# Designing a minibinder against a fungal cytochrome b5 heme-binding domain-containing protein

Target sequence: MVPPTTTKPPPKPSAKRGKVMLAPGHGPLDWANLKKSGQDLRGVDTLLRVTPSMLKEHRTRDDAWSAFNGKVYNVTSYLPYHPGGEKELMRVAGRDGSKLFALTHAWVNLDYMLDACLIGFLVPEP

Starting binder sequence: SKELEKYLKELKKLLPRVDEPLAEMVETAIERGEITEKTIELIYEEMKKFQKHWLAADPSGEHVKKFERYVKEFKRLRKKLKKLIREEERQ

Predicted starting complex, target first:
């Protein structure tokens, strides 16, 4: 599938549209360096089976998880690097963010950006 | 380094014009003057990861075919970078 042909818009350059200004040192190159650094971005020892109730317990800025297309990520360390800004991503902290992000294939980029933050898989409540 | 910047700018032109993290990584490296073997390898590894995720999301492969050309050009750039670095270390 092509990237969202997304419909949009007479193409816009990366730096201007829909994005917030991030603090210096928080671009994609910096995030890639952090992912490579060996720092523990997950905070868990093994992959977890995460229920919605478990997910809801991690909805603060200091401890934020979210799920996209069945995968659960610790997004805490990523928040300062998210091009849409911390507020946008925090709207799905502690919950399944798939619906909010699905229509634009934004989850493909999130799956890539959060690859080092994977902590488990979303499962139904028992 | 100036020749390297030229190649990086040419590779950037091959990327889609939508906001791609990879294009921004390349631009940042140029702007910061951090065109080093370490940075080039990091970008190359991220490029391969990104391609893998696109393959999973786009089975038709159209986007990936463009990206394969970018990967090939980047591999040639890595070879030129290593040569340039070795030449500087001999001085």
């Amino acid at each position: 599938m092509v990237p969202p042909t997304t419909t949009k818009p007479p193409p816009k350059p990366s730096a201007k549209r829909g994005k917030v200004m991030l603090a210096p040192g928080h671009g994609p190159l910096d995030w890639a360096n952090l992912k490579k650094s060996g720092q523990d971005l997950r905070g868990v020892d093994t992959l977890l089976r995460v229920t919605p109730s478990m997910l809801k317990e991690h909805r603060t800025r200091d401890d934020a998880w979210s799920a996209f297309n069945g995968k659960v990520y610790n997004v805490t360390s990523y928040l300062p690097y998210h091009p849409g800004g911390e507020k946008e991503l925090m709207r799905v902290a502690g919950r399944d963010g798939s619906k909010l992000f699905a229509l634009t294939h934004a989850w493909v980029n999130l799956d890539y950006m959060l690859d080092a933050c994977l902590i488990g898989f979303l499962v139904p409540e028992p | 380094s100036k020749e390297l910047e030229k190649y990086l700018k040419e590779l950037k032109k091959l990327l889609p014009r939508v906001d791609e993290p990879l294009a921004e990584m390349v631009e940042t490296a140029i702007e910061r003057g951090e065109i080093t073997e370490k940075t080039i390898e990091l970008i190359y590894e991220e490029m391969k990861k990104f391609q893998k995720h696109w393959l999973a999301a786009d089975p038709s492969g159209e986007h990936v075919k463009k990206f394969e050309r970018y990967v090939k050009e980047f591999k040639r750039l890595r070879k030129k970078l290593k040569k340039l670095i070795r030449e500087e270390e001999r001085q």

All structures and binding changes here are computed from modelled interfaces, not measured.

1. Binder T39, in helix 3, rests against target L29. T39L: keep or toss, binding-wise? Toss; predicted binding worsens greatly. The mutant has no reliable modelled placement on the target, so its contacts cannot be read. Leucine is larger than threonine and lacks its hydroxyl, and it may not fit here.

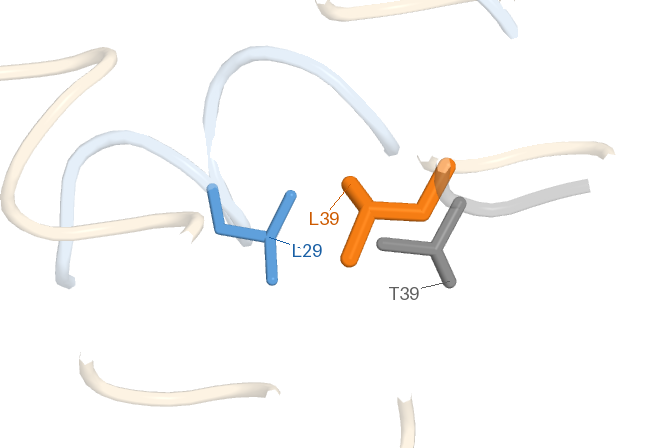
T39L near target L29, with the mutant laid onto the parent's pose and, as in all close-ups, the old side chain gray, the new one orange and target residues blue. These views use one predicted model apiece and draw its polar contacts as dashes; the text goes by what most predictions agree on, which may be fewer bonds.

2. Binder F50, in helix 3, lies against target Y112. What's the verdict on F50Y? Favourable: predicted binding improves, and this mutant becomes the parent. Y50 still meets Y112, and now also touches and hydrogen-bonds to target N109. The pose shifts, bringing binder W54 against target T104 and H105, and binder A57 against target W107. The added hydroxyl probably supplies a polar anchor while the ring preserves the aromatic contact.

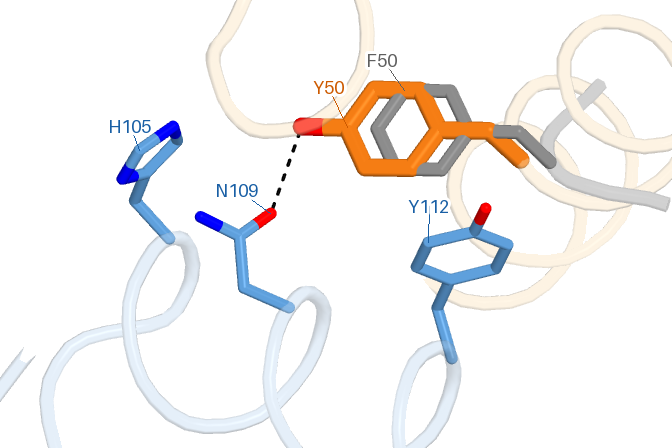
F50Y with target H105, N109 and Y112.

3. Binder E46, in helix 3, touches target A32 and Y112, hydrogen-bonds to Y112 and forms a salt bridge with target K35. Verdict on E46R? Strongly detrimental to predicted binding. No dependable pose emerges. Reversing the charge likely replaces attraction to K35 with repulsion.

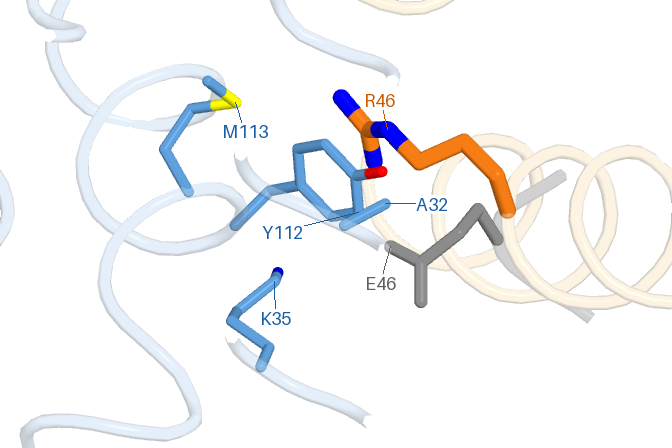
E46R near target A32, K35, Y112 and M113, with the mutant laid onto the parent's pose.

4. Binder F67 and R78, both in helix 4, make no lasting contact with the target. F67M with R78L: keep or toss? Keep; binding is predicted to improve, and the new parent carries both alongside F50Y. Neither new residue engages the target, and binder A57 loses touch with target W107, so the contacts do not explain the gain. An effect on the binder's own fold is possible, but neither substitution can be credited alone.

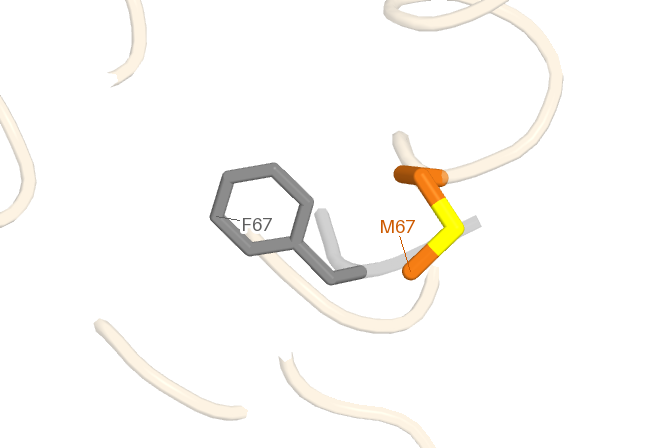
F67M, with no target residue close enough to be drawn.

5. Binder K49, in helix 3, forms a salt bridge with target D115 but also sits near the like-charged target K35. What's the verdict on K49I? Unfavourable, with weaker predicted binding. I49 leans on target Y112, and binder P21 settles against target N109, but the salt bridge is gone. Pairing with D115 seems to be worth more than the new nonpolar contact and the relief from K35.

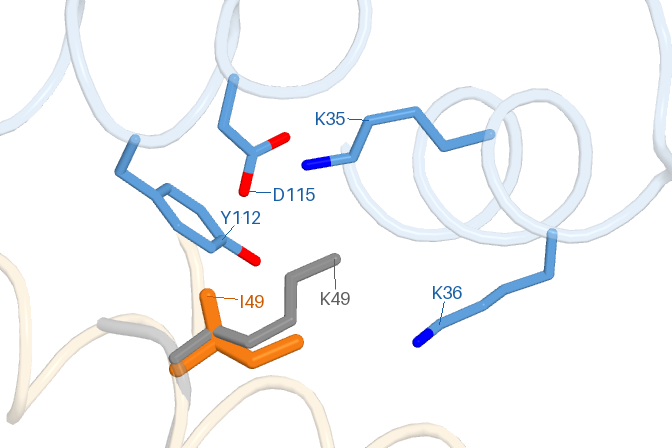
K49I with target K35, K36, Y112 and D115.

6. Binder P21, in helix 2, grazes target P28, N109 and Y112, while binder W54, in helix 3, covers target T104, H105 and V108. Verdict on P21M with W54M? Detrimental, as modelled. M21 sits against P28 and Y112, but M54 only brushes N109. Binder I43 gains contact with target L29, while binder E46 packs less closely with Y112 and binder H53 loses a hydrogen bond to target D111. Losing tryptophan's broad ring is a plausible cause, though the two substitutions cannot be separated.

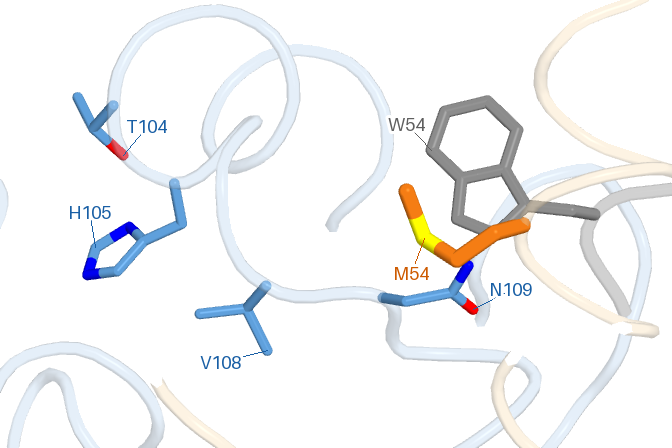
W54M with target T104, H105, V108 and N109.

7. Binder Y50 hydrogen-bonds to target N109 and lies against target Y112. Y50M: keep or toss, binding-wise? Toss; predicted binding worsens. M50 retains the Y112 contact but not the hydrogen bond. The pose shifts, binder H53 loses its bond to target D111, and binder W54 leaves target T104 and H105. Since phenylalanine also does less well here, tyrosine's hydroxyl probably helps hold this part of helix 3 in place.

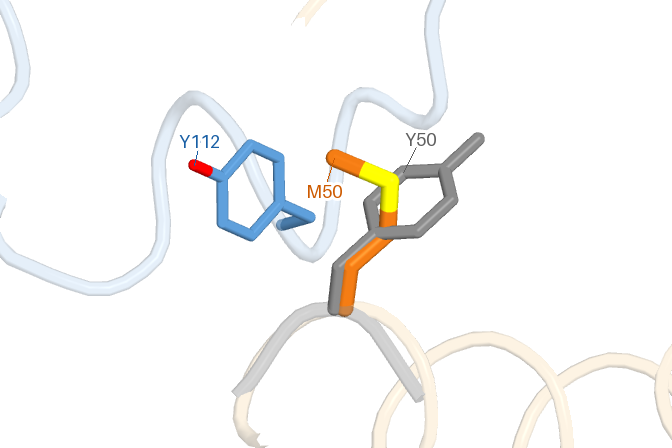
Y50M with target Y112, the parent laid onto the mutant's pose.

8. Binder M25, in helix 2, nestles among target P28, L29 and Y112. What's the verdict on M25V? Unfavourable, with much weaker predicted binding. V25 touches P28 and L29 but not Y112, and binder T39 loses target L29. New contacts from binder P21 to target N109, and from binder A57 to target W107 and V108, do not compensate. Short, branched valine probably cannot fill the space as methionine does.

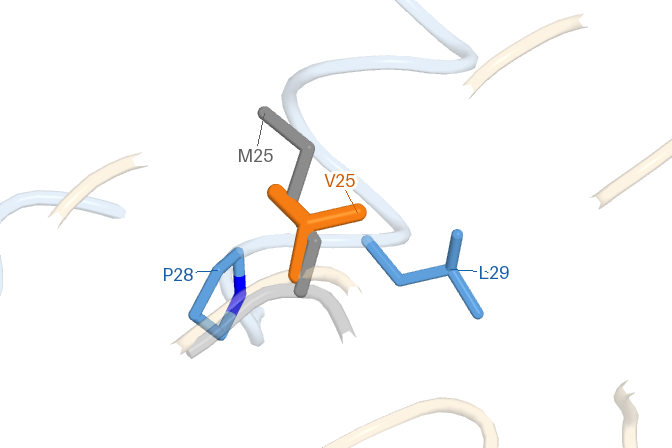
M25V with target P28 and L29, the parent laid onto the mutant's pose.

9. Binder D19, in a loop, makes only glancing contact with target H105. Verdict on D19H? Detrimental, by prediction. H19 finds no steady partner and the pose shifts. Binder Y50 and H53 lose their hydrogen bonds to target N109 and D111, and binder E46 loses its close fit with target Y112. The cost may be indirect, since the faint original contact hardly explains it.

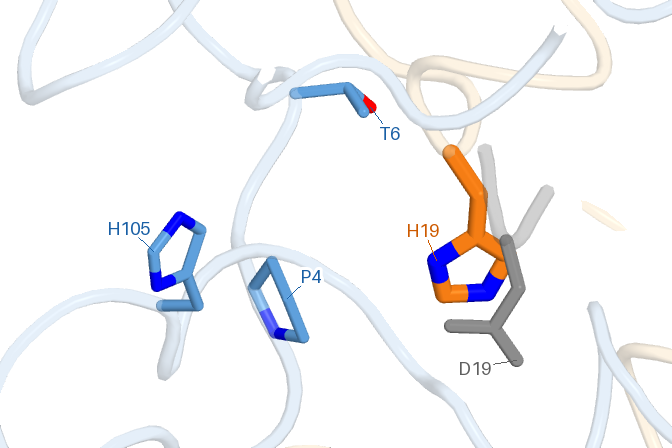
D19H with target P4, T6 and H105.

10. Binder M25 spans target P28, L29 and Y112. M25Y: keep or toss? Toss; modelled binding worsens sharply. Y25 touches P28, L29 and target A32, and hydrogen-bonds to Y112. However, binder E46 no longer fits closely against Y112, and binder W54 loses target T104. Together with the valine result, this suggests a site suited to a long, flexible nonpolar chain, where a stiff ring disturbs its neighbours.

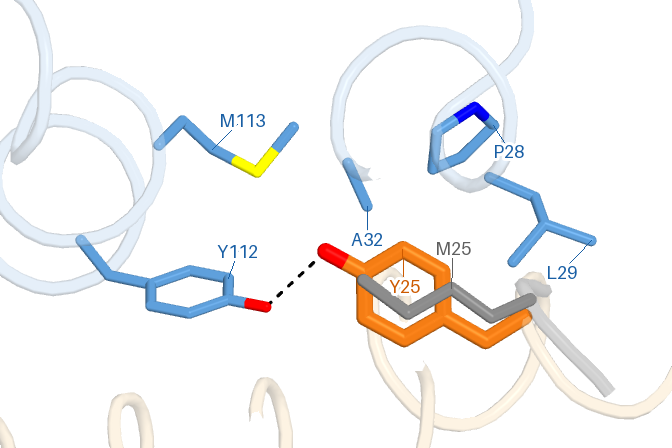
M25Y with target P28, L29, A32, Y112 and M113.

11. Binder E20, in helix 2, forms a salt bridge with target K19, while binder E46 pairs with target K35 and contacts target A32 and Y112. What's the verdict on E20N with E46K? Unfavourable, with far weaker predicted binding. The mutant cannot be placed on the target with confidence. Both acids that face these lysines are gone. The charge reversal at 46 could be enough, as with arginine, but the share of each substitution is unknown.

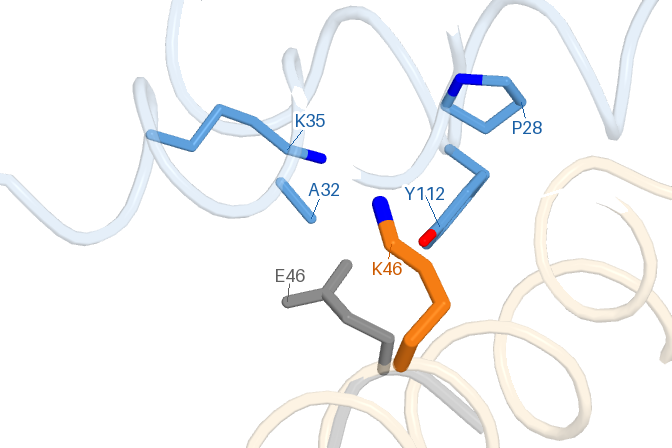
E46K near target P28, A32, K35 and Y112, with the mutant laid onto the parent's pose.

12. In helix 2, binder E20 and R32 form salt bridges with target K19 and D30, respectively. Verdict on E20Q with R32E? Highly detrimental in the prediction. Q20 only skims K19, and E32 has no stable partner. Nearby contacts rearrange too: binder T28, for example, trades target L29 for P28, and binder L42 loses target N33. Removing both bridges and putting an acid near D30 likely explains the drop, though neither substitution is isolated.

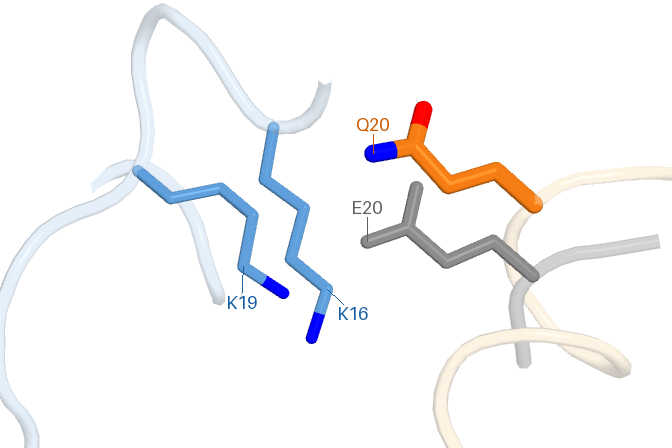
E20Q with target K16 and K19.

13. In the parent that now includes F67M and R78L, binder E46 still engages target A32, K35 and Y112. E46R on this background: keep or toss? Toss; predicted binding again worsens greatly. This time there is a pose, a shifted one in which R46 retains only a contact with Y112, without the hydrogen bond. Binder H53 reaches target V108, but binder E20 loses its bridge to target K19, and binder Y50 loses target N109 and Y112. A positive charge facing K35 again looks like the cause.

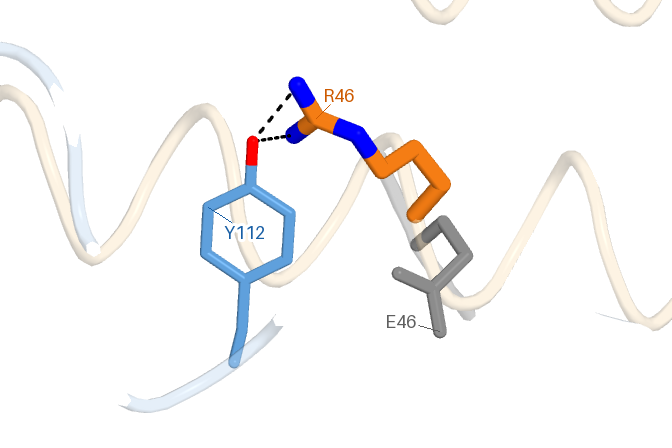
E46R with target Y112, the parent laid onto the mutant's pose.

14. Binder D19 just brushes target H105, and binder W54 lies across target T104, H105 and V108. What's the verdict on D19F with W54K? Unfavourable, with much weaker binding expected. F19 meets target N109 and Y112, but K54 makes no lasting contact. Lysine is probably a poor stand-in for the broad ring. Still, replacing D19 alone with histidine also lowers predicted binding, so either substitution may contribute.

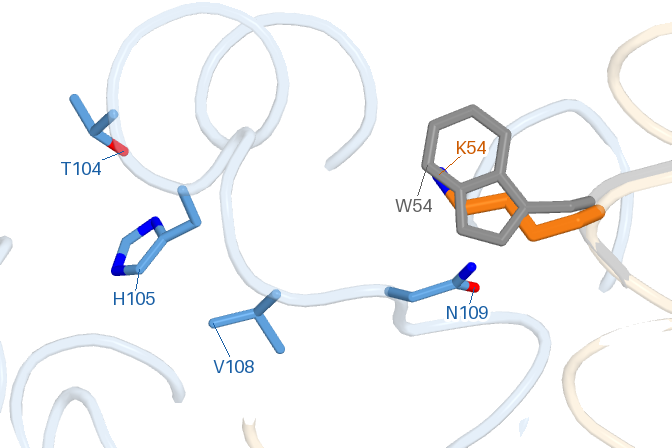
W54K with target T104, H105, V108 and N109.

15. Binder E46 bridges to target K35, touches target A32, and both touches and hydrogen-bonds to target Y112. Verdict on E46D? Strongly detrimental, as computed. D46 preserves both interactions with Y112 but loses A32 and the salt bridge. Aspartate has the same charge on a chain one carbon shorter, so reach appears to matter as well as charge.

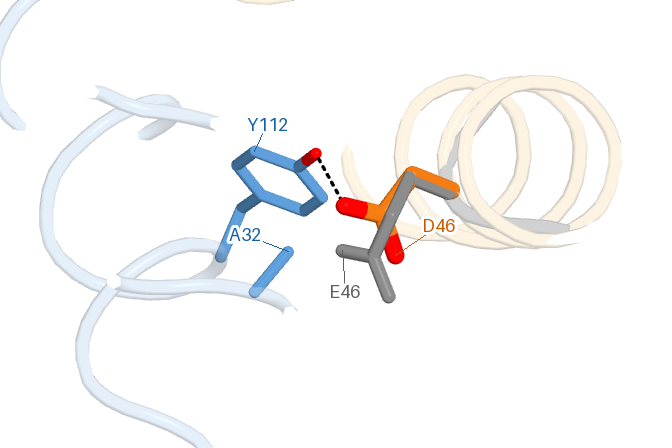
E46D with target A32 and Y112, the parent laid onto the mutant's pose.

16. Binder L42, in helix 3, sits against target A32, N33 and K36. L42Y: keep or toss, binding-wise? Toss; predicted binding falls steeply. Y42 retains A32 and K36 but swaps N33 for target L29. Binder A57 regains target W107, while binder E46 loses its snug fit with target A32 and Y112. The larger ring probably crowds the site and unseats E46, one helical turn away.

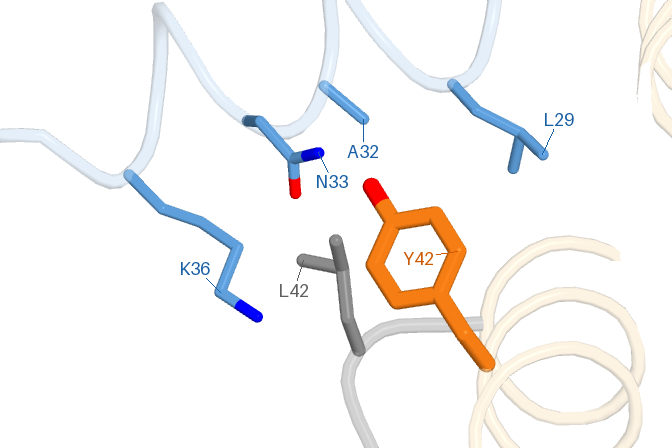
L42Y with target L29, A32, N33 and K36.

The best design overall is mutant 4, which carries F50Y, F67M and R78L. It has a confidently modelled interface and is predicted to bind far better than the starting design.

Final binder sequence: SKELEKYLKELKKLLPRVDEPLAEMVETAIERGEITEKTIELIYEEMKKYQKHWLAADPSGEHVKKMERYVKEFKRLLKKLKKLIREEERQ

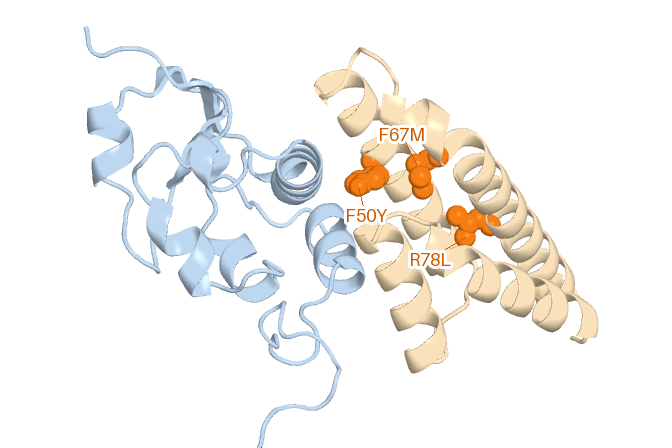
The whole final complex, with the target pale blue, the binder pale orange and side chains that differ from the start as orange spheres.

For this target, the predictions favour an interface carried by binder helices 2 and 3. Position 46 needs glutamate, with the charge and length to reach target K35 while bonding to target Y112. Position 50 does best with tyrosine, which meets target Y112 and hydrogen-bonds to target N109, next to binder H53 on target D111. Against the target's helix from P28 to K36, the favoured binder residues are flexible methionine at 25, small threonine at 39 and leucine at 42.

The predictions also favour keeping binder K49 opposite target D115, and D19 in the binder's loop. Evidence from paired substitutions alone supports binder W54 over target T104, H105 and V108, and binder E20 and R32 opposite target K19 and D30. Binder M67 and L78 help as a pair, for reasons the contacts do not reveal. Avoid a positive or shortened side chain at 46, extra bulk at 25, 39 or 42, a short side chain at 25, and trading a salt bridge for a nonpolar contact at 49.